# Fitting a minibinder to an ArsR regulator

A phenylalanine sits on a helix near the start of this target, an ArsR-family transcriptional regulator from Bacillota, offering its ring to a largely hydrophobic binding site. A script made one swap at a time in a 63-residue helical minibinder, and each mutant was compared with the best design so far, the incumbent. Every structure and binding effect here was computed rather than measured.

Target: MDIRELADVFKVLGDPTRLQILTLLNVRDCCVCELVPLFGISQPAVSKHLARLRTVRLVTETRRGQWVFYSINRERLKEVVAAIDPLPGLSGPLKELANRGPAPMCSAEPATGTPAAGTPTAVIKGEVR

Starting binder: SNPSDREAVVQIAMNTAIRAFKKGKSEKEVIKLARKALRENGFPGVKIETISLIVKFVKMILQ

Computed backbone of the complex, before any changes:
Amino acid sequence: MDIRELADVFKVLGDPTRLQILTLLNVRDCCVCELVPLFGISQPAVSKHLARLRTVRLVTETRRGQWVFYSINRERLKEVVAAIDPLPGLSGPLKELANRGPAPMCSAEPATGTPAAGTPTAVIKGEVR
Amino acid sequence: SNPSDREAVVQIAMNTAIRAFKKGKSEKEVIKLARKALRENGFPGVKIETISLIVKFVKMILQ
Repeated sequence: MDIRELADVFKVLGDPTRLQILTLLNVRDCCVCELVPLFGISQPAVSKHLARLRTVRLVTETRRGQWVFYSINRERLKEVVAAIDPLPGLSGPLKELANRGPAPMCSAEPATGTPAAGTPTAVIKGEVR
Repeated sequence: SNPSDREAVVQIAMNTAIRAFKKGKSEKEVIKLARKALRENGFPGVKIETISLIVKFVKMILQ
């Protein structure tokens, strides 16, 4: 699982309703109609949550006649756990970035290599070996 | 908060919870550890209910 996939999973999991849906689907498979009364939100809102969960493959859907059932995807959950476990180094760069001030372009510095010195550093070694 | 903050909150809480549960910590201890980690990483305002929900979710997927 690459870092962009993992970030998308984290975005989807950052919603209390979607976490609660996953908890219920861990107990048993459900159709949308069974989920709606538990959350006090509209059926289109529940369906939108399920679509977000399906997009990152945290749930799967199965048609049974005219009904659509949703199941928790346990293999995907194992992939997510495995991807998190080796990320301490990636967490380090994200933490470091979050602790810094604004991007460099927001705090422009005067150029120190003005033409008055006549020292273009354009001959920087960018050779690929 | 923005999508980047939600990603970071989930990442920090889940990483903390996975490691703490693997060390045999109780759910209550894991919630305390996750809250501490979020505070130390710049997210002191995350509600305890949200932390608890993430921790319970991790407990579920590790079983």

At the outset, the binder's first helix gathered Glu7, Val10, Gln11 and Met14 around that ring, the target's Phe10. Further along, binder Ile18 met the target's Val81 and Ile84, and binder Lys22 formed a salt bridge with target Asp85. The third helix laid Leu53, Phe57, Met60, Ile61 and Leu62 across a neighboring, leucine-rich patch.

## The third helix at Asn26

Carrying M60K, the modelled complex appeared less stable than the incumbent. Lysine rested against the target's Asn26 as methionine had, but the binder moved: its Leu53 lost the target's Pro16, and its Phe57 lost Leu13 and Leu19. A charge here may have unsettled the neighboring hydrophobic packing, and Met60 stayed.

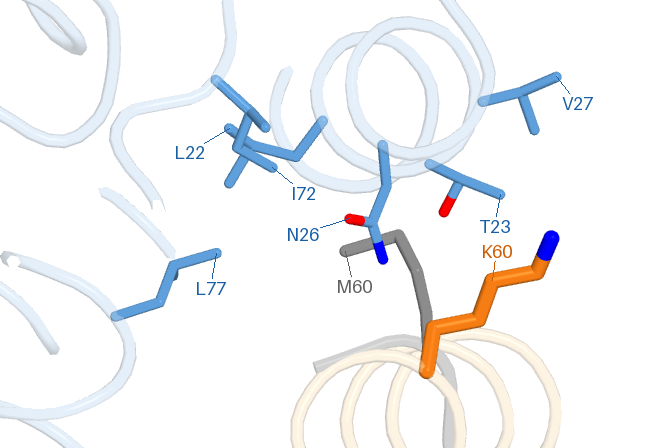
M60K near the target's Thr23 and Asn26, with the old side chain in gray, the new one in orange and target residues in blue. Dashes in these pictures mark polar contacts in a single prediction; the text goes by what most predictions agree on, which may be fewer bonds.

## The first helix around Phe10

Within the first helix, Q11R greatly increased predicted affinity, and this mutant became the incumbent. Glutamine and arginine both lay against the target's Phe10, though the pose changed. Arginine's long chain and flat, charged tip can pair well with an aromatic ring, which is a plausible but unproven explanation.

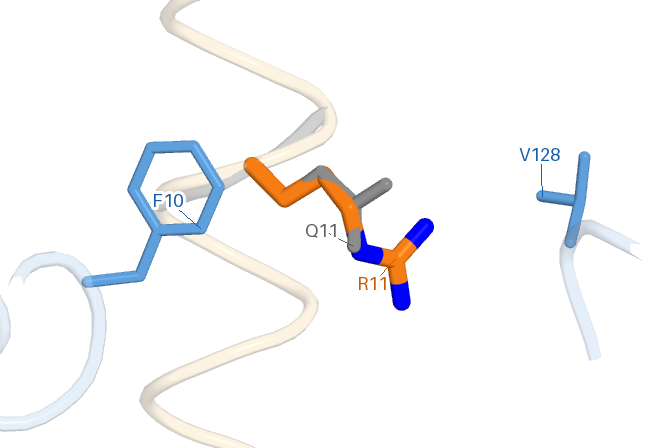
Q11R beside the target's Phe10 and Val128, with the old binder laid onto the new pose.

As a result of E7I, one helical turn earlier, computed affinity fell. Isoleucine kept glutamate's contacts with the target's Ala7, Phe10 and Lys11, while the binder shifted. Greater hydrophobicity apparently bought nothing here.

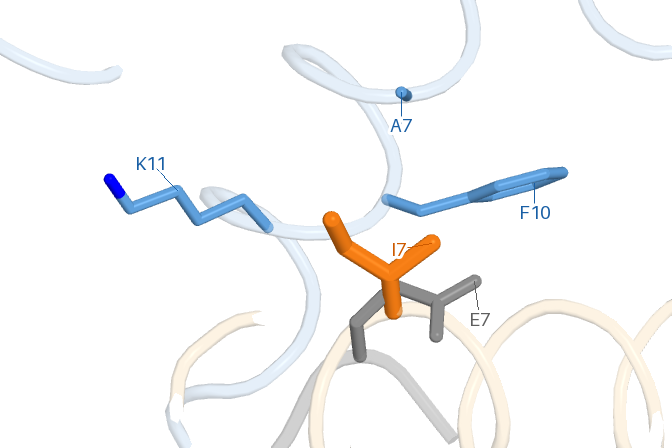
E7I beside the target's Ala7, Phe10 and Lys11.

The E7G swap was roughly neutral for predicted affinity, so the incumbent stood. Glycine left the target's Ala7 and only grazed Phe10 and Lys11. Removing the side chain at so little cost suggested that glutamate's packing and charge were dispensable.

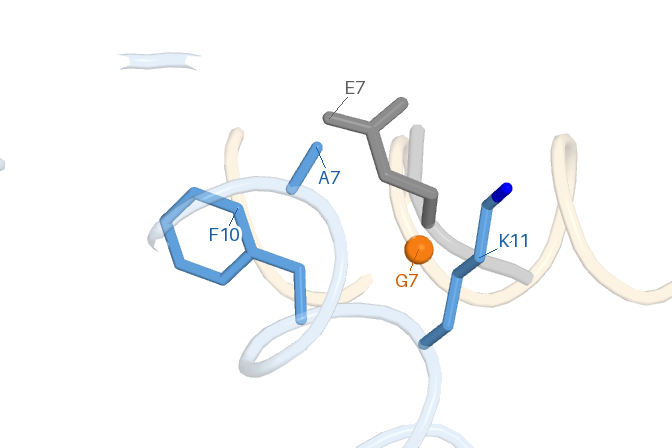
E7G with the target's Ala7, Phe10 and Lys11.

R11L was flagged for a large loss of predicted affinity. Leucine still touched the target's Phe10 and, in an altered pose, reached its Leu90, as did the binder's Ile12 and Asn15. Binder Glu7 gave up target Ala7 but gained a salt bridge with Lys11. These additions apparently could not make up for losing arginine.

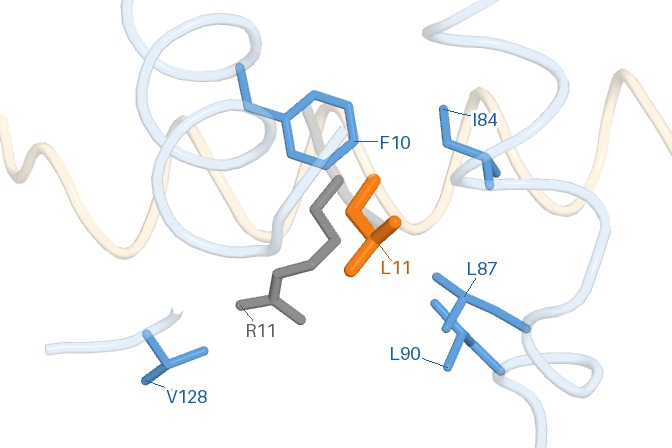
R11L among the target's Phe10, Ile84, Leu87 and Leu90.

Benchmarked against the incumbent, the E7M mutant ranked far lower for predicted binding. Methionine met the same target residues as glutamate, Ala7, Phe10 and Lys11, from a shifted pose. The contacts did not explain so steep a drop.

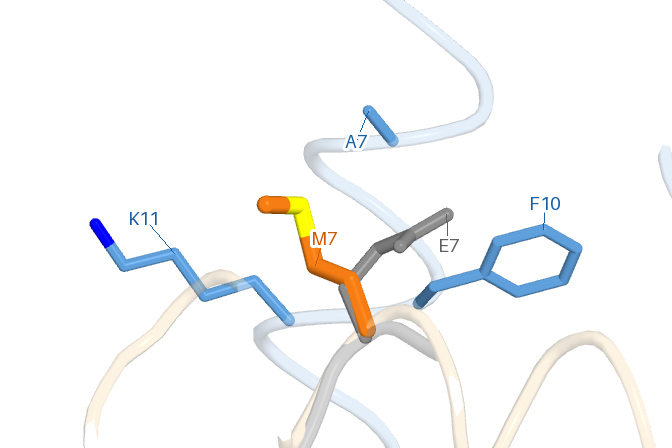
E7M near the target's Ala7, Phe10 and Lys11, with the old binder superimposed on the new pose.

With E7D, the computed complex appeared much less stable than the incumbent. No reliable binding arrangement emerged, so aspartate's contacts could not be compared with glutamate's. Keeping a negative charge on a shorter side chain was evidently not enough.

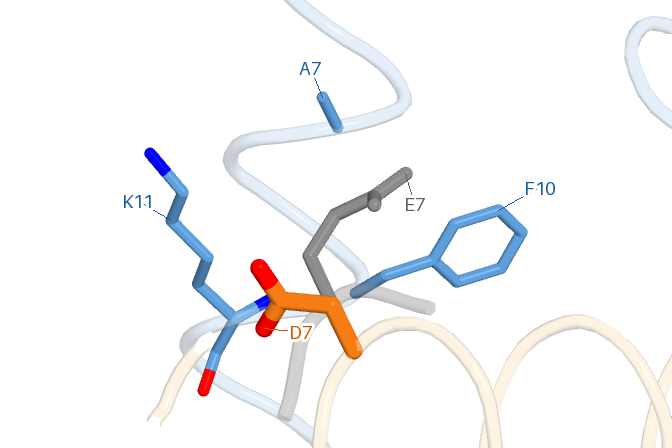
E7D with the target's Ala7, Phe10 and Lys11.

At binder position 11, R11I sharply decreased predicted affinity. Isoleucine kept the contact with target Phe10 as the binder moved, bringing its Ile12 onto target Leu90 and its Arg19 into a hydrogen bond with the backbone of target Leu87. Together with the leucine result, this suggested that the position wanted arginine's reach or charge more than a branched hydrocarbon.

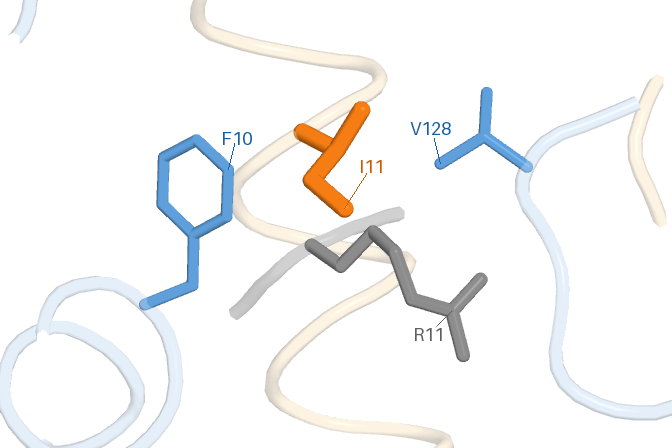
R11I beside the target's Phe10 and Val128.

## The margins and middle of the first helix

Following R19N, computed affinity declined. Neither the incumbent's arginine nor the new asparagine held a steady contact with the target, yet the pose changed. The effect may have been indirect, through the binder's charge or the behavior of its helix.

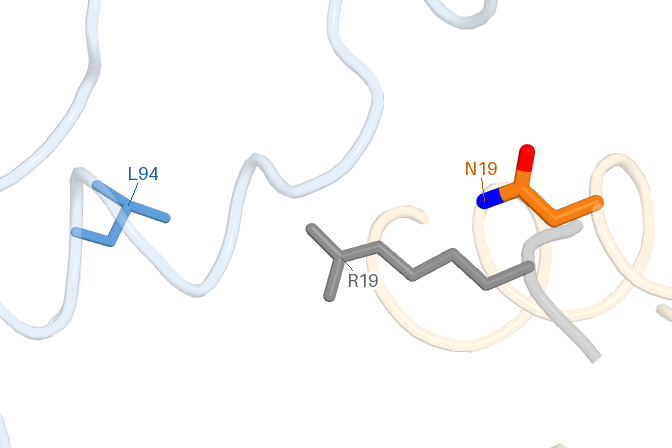
R19N with the target's Leu94.

The P3Y swap, at the start of the same helix, greatly reduced predicted affinity. Proline had only brushed the target's Lys11, whereas tyrosine pressed against it and hydrogen-bonded to target Arg52. The binder also shifted, placing its Arg6 near the target's Arg18. Accommodating the large ring, with those positive charges close together, may have cost more than the new contacts returned.

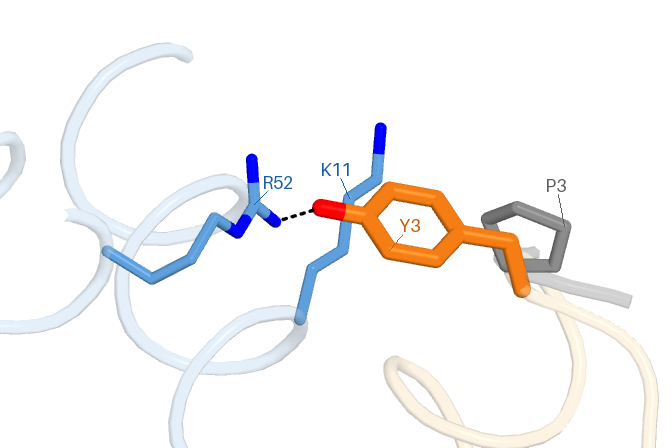
P3Y with the target's Lys11 and Arg52.

For V10L, the prediction flagged a large affinity loss. Like valine, leucine sat against the target's Phe10 and Leu13, but the pose moved. This central position probably had little room for a longer side chain.

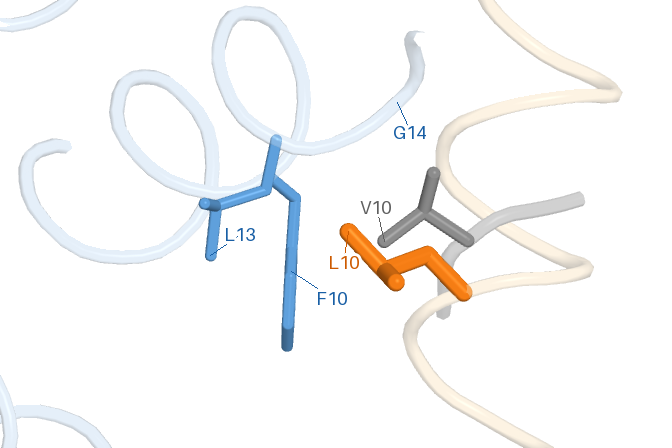
V10L against the target's Phe10, Leu13 and Gly14.

Set against the incumbent, the E7Q mutant ranked far lower for computed binding. The binder shifted, and glutamine retained the target's Lys11 while losing Ala7 and Phe10. Lost charge or packing alone could not account for this, since glycine had shed both with little effect.

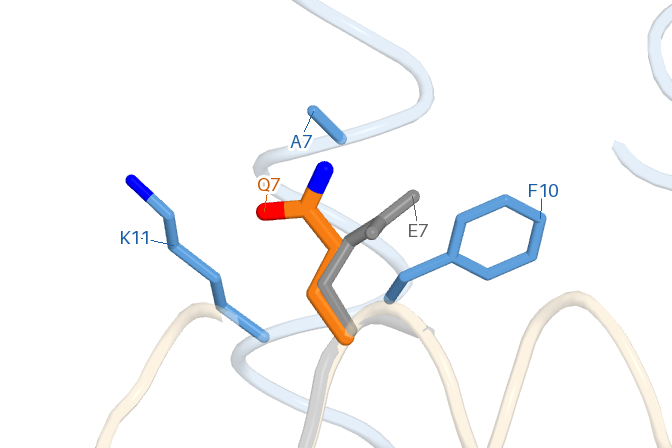
E7Q near the target's Ala7, Phe10 and Lys11, with the old binder overlaid on the new pose.

Bearing E7T, the modelled complex looked less stable than the incumbent. Threonine kept the target's Phe10 and Lys11 but not Ala7. No simple rule of size or charge covered this position, and Glu7 remained.

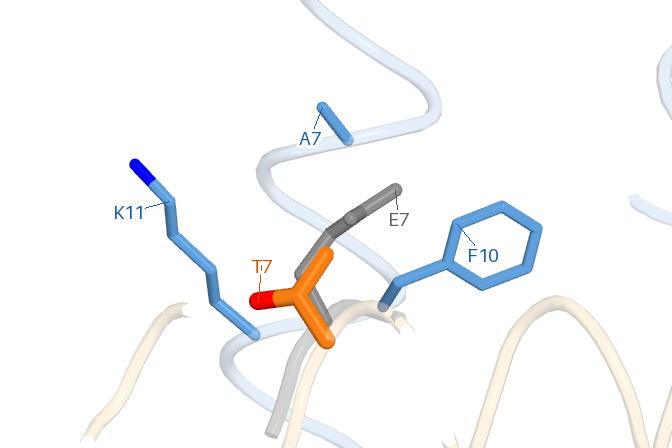
E7T beside the target's Ala7, Phe10 and Lys11.

Further along the helix, R19M lowered predicted affinity. Methionine, like arginine, found no lasting partner on the target, while binder Arg6 came close to the like-charged target Arg18. Because methionine is long and suits helices, the loss of positive charge seemed the likelier common thread with R19N.

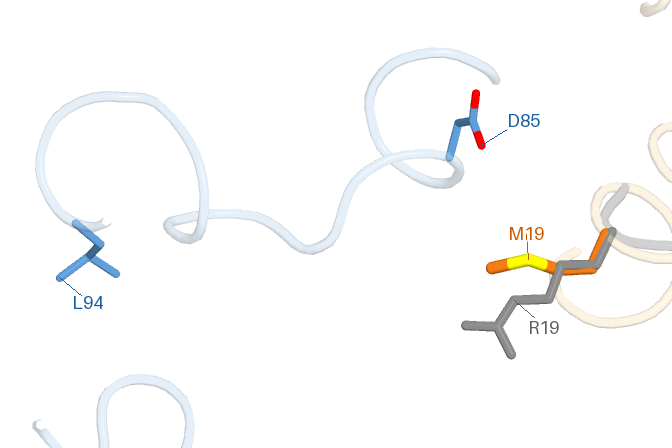
R19M with the target's Asp85 and Leu94.

As a result of P3D, computed affinity rose, and this mutant took over as the incumbent. The pose shifted, though aspartate, like proline, only skimmed the target's Lys11. A small acidic residue can stabilize the start of a helix and may have suited the nearby positive charge, but no salt bridge appeared.

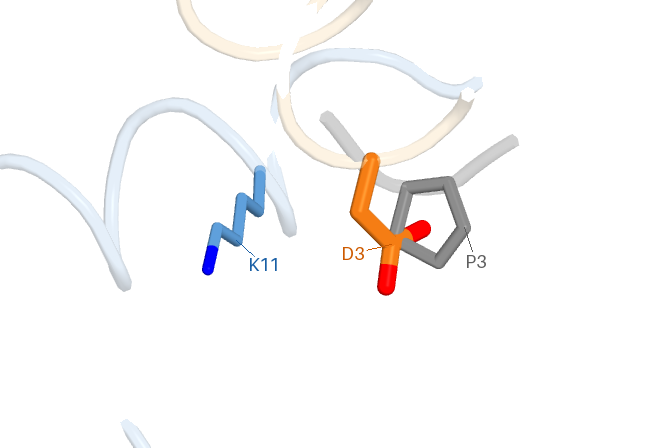
P3D beside the target's Lys11.

## The second and third helices

The N41D swap left predicted affinity about where it was and was not kept. Neither asparagine nor aspartate at this second-helix position steadily touched the target, which was consistent with a charge added away from the interface.

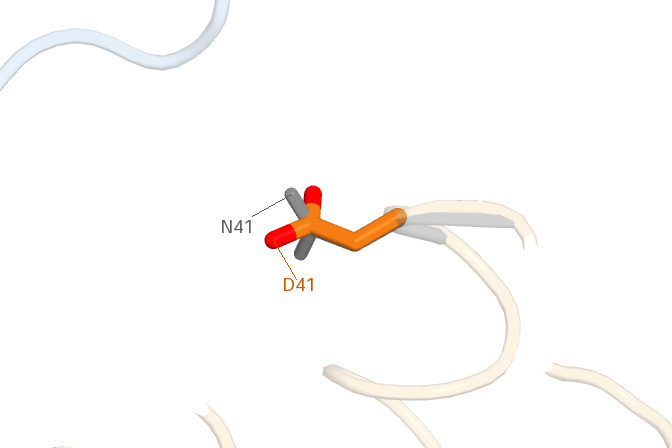
N41D, with the old binder laid onto the new pose and no target residue close enough to draw.

L53H raised a flag for a large drop in predicted affinity. On the third helix, leucine had nestled against the target's Pro16, Leu19 and Gln20. Histidine lost Pro16 and scarcely reached the other two, and the shifted pose brought binder Arg6 near target Arg18. A polar ring was probably a poor fit for this mostly hydrophobic spot.

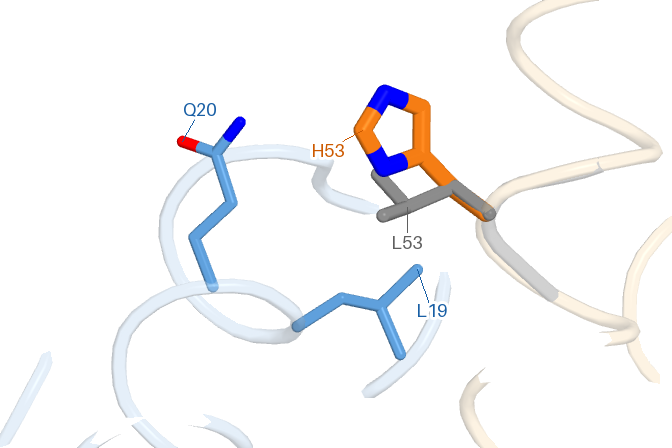
L53H near the target's Leu19 and Gln20, with the old binder superimposed on the new pose.

## The first helix at Ile84

Compared with the incumbent, the N15R mutant ranked higher for predicted binding and replaced it. Arginine lay against the target's Ile84, as asparagine had, in an adjusted pose. Its longer chain may have covered that residue better, and arginine generally favors helices more, but the contacts did not settle the cause.

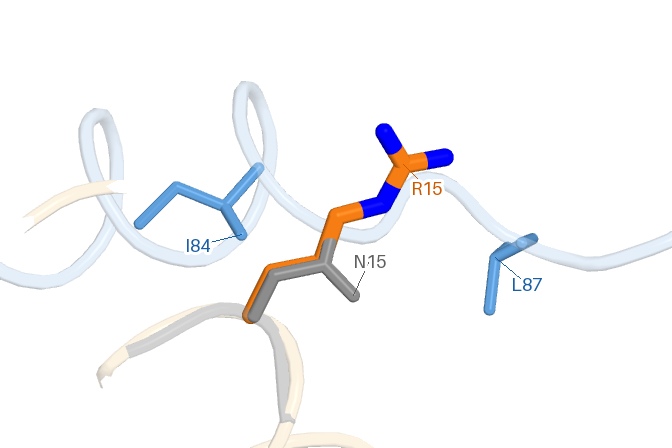
N15R beside the target's Ile84 and Leu87.

## The whole interface

The best design carried Q11R, P3D and N15R. It ranked far above the starting binder for predicted binding, and its interface was modelled with confidence.

Final binder: SNDSDREAVVRIAMRTAIRAFKKGKSEKEVIKLARKALRENGFPGVKIETISLIVKFVKMILQ

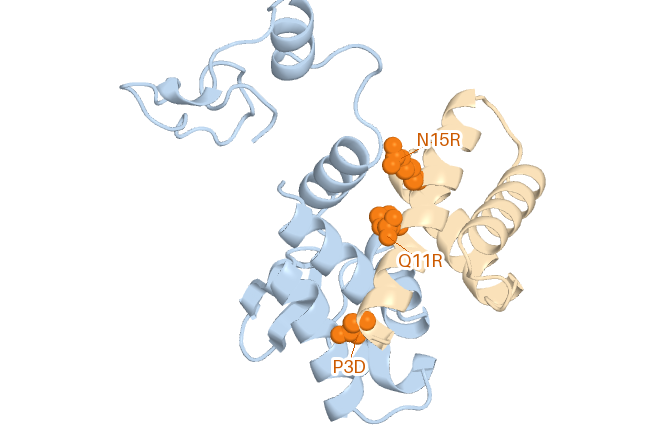
The final complex, with the target in pale blue, the binder in pale orange and the side chains that differ from the start as orange spheres.

For this target, the predictions favored a hydrophobic center with charged edges. On the binder's first helix, compact Val10 and Met14 covered the target's Phe10 and Leu13, Ile18 met Val81 and Ile84, and Lys22 paired with Asp85. On the third, Leu53 sat against the target's Pro16, Leu19 and Gln20, Phe57 against Leu13, Leu19 and Leu22, Met60 against Thr23 and Asn26, and Ile61 and Leu62 against Val81. Among these binder positions, only 10, 53 and 60 were varied, so the case for the others rested on modelled contacts.

At the edges, the predictions favored arginine at binder position 11 beside the target's Phe10, at 15 beside Ile84, and at 19 despite its lack of a steady contact. Position 3 did best with a small acid, and position 7 with glutamate or glycine. They argued against the other replacements tried at 7, a bulky ring at 3, a longer side chain at 10, branched hydrophobes at 11, histidine at 53 and lysine at 60. Extra contacts alone were a poor guide, as several mutants gained them while losing predicted affinity.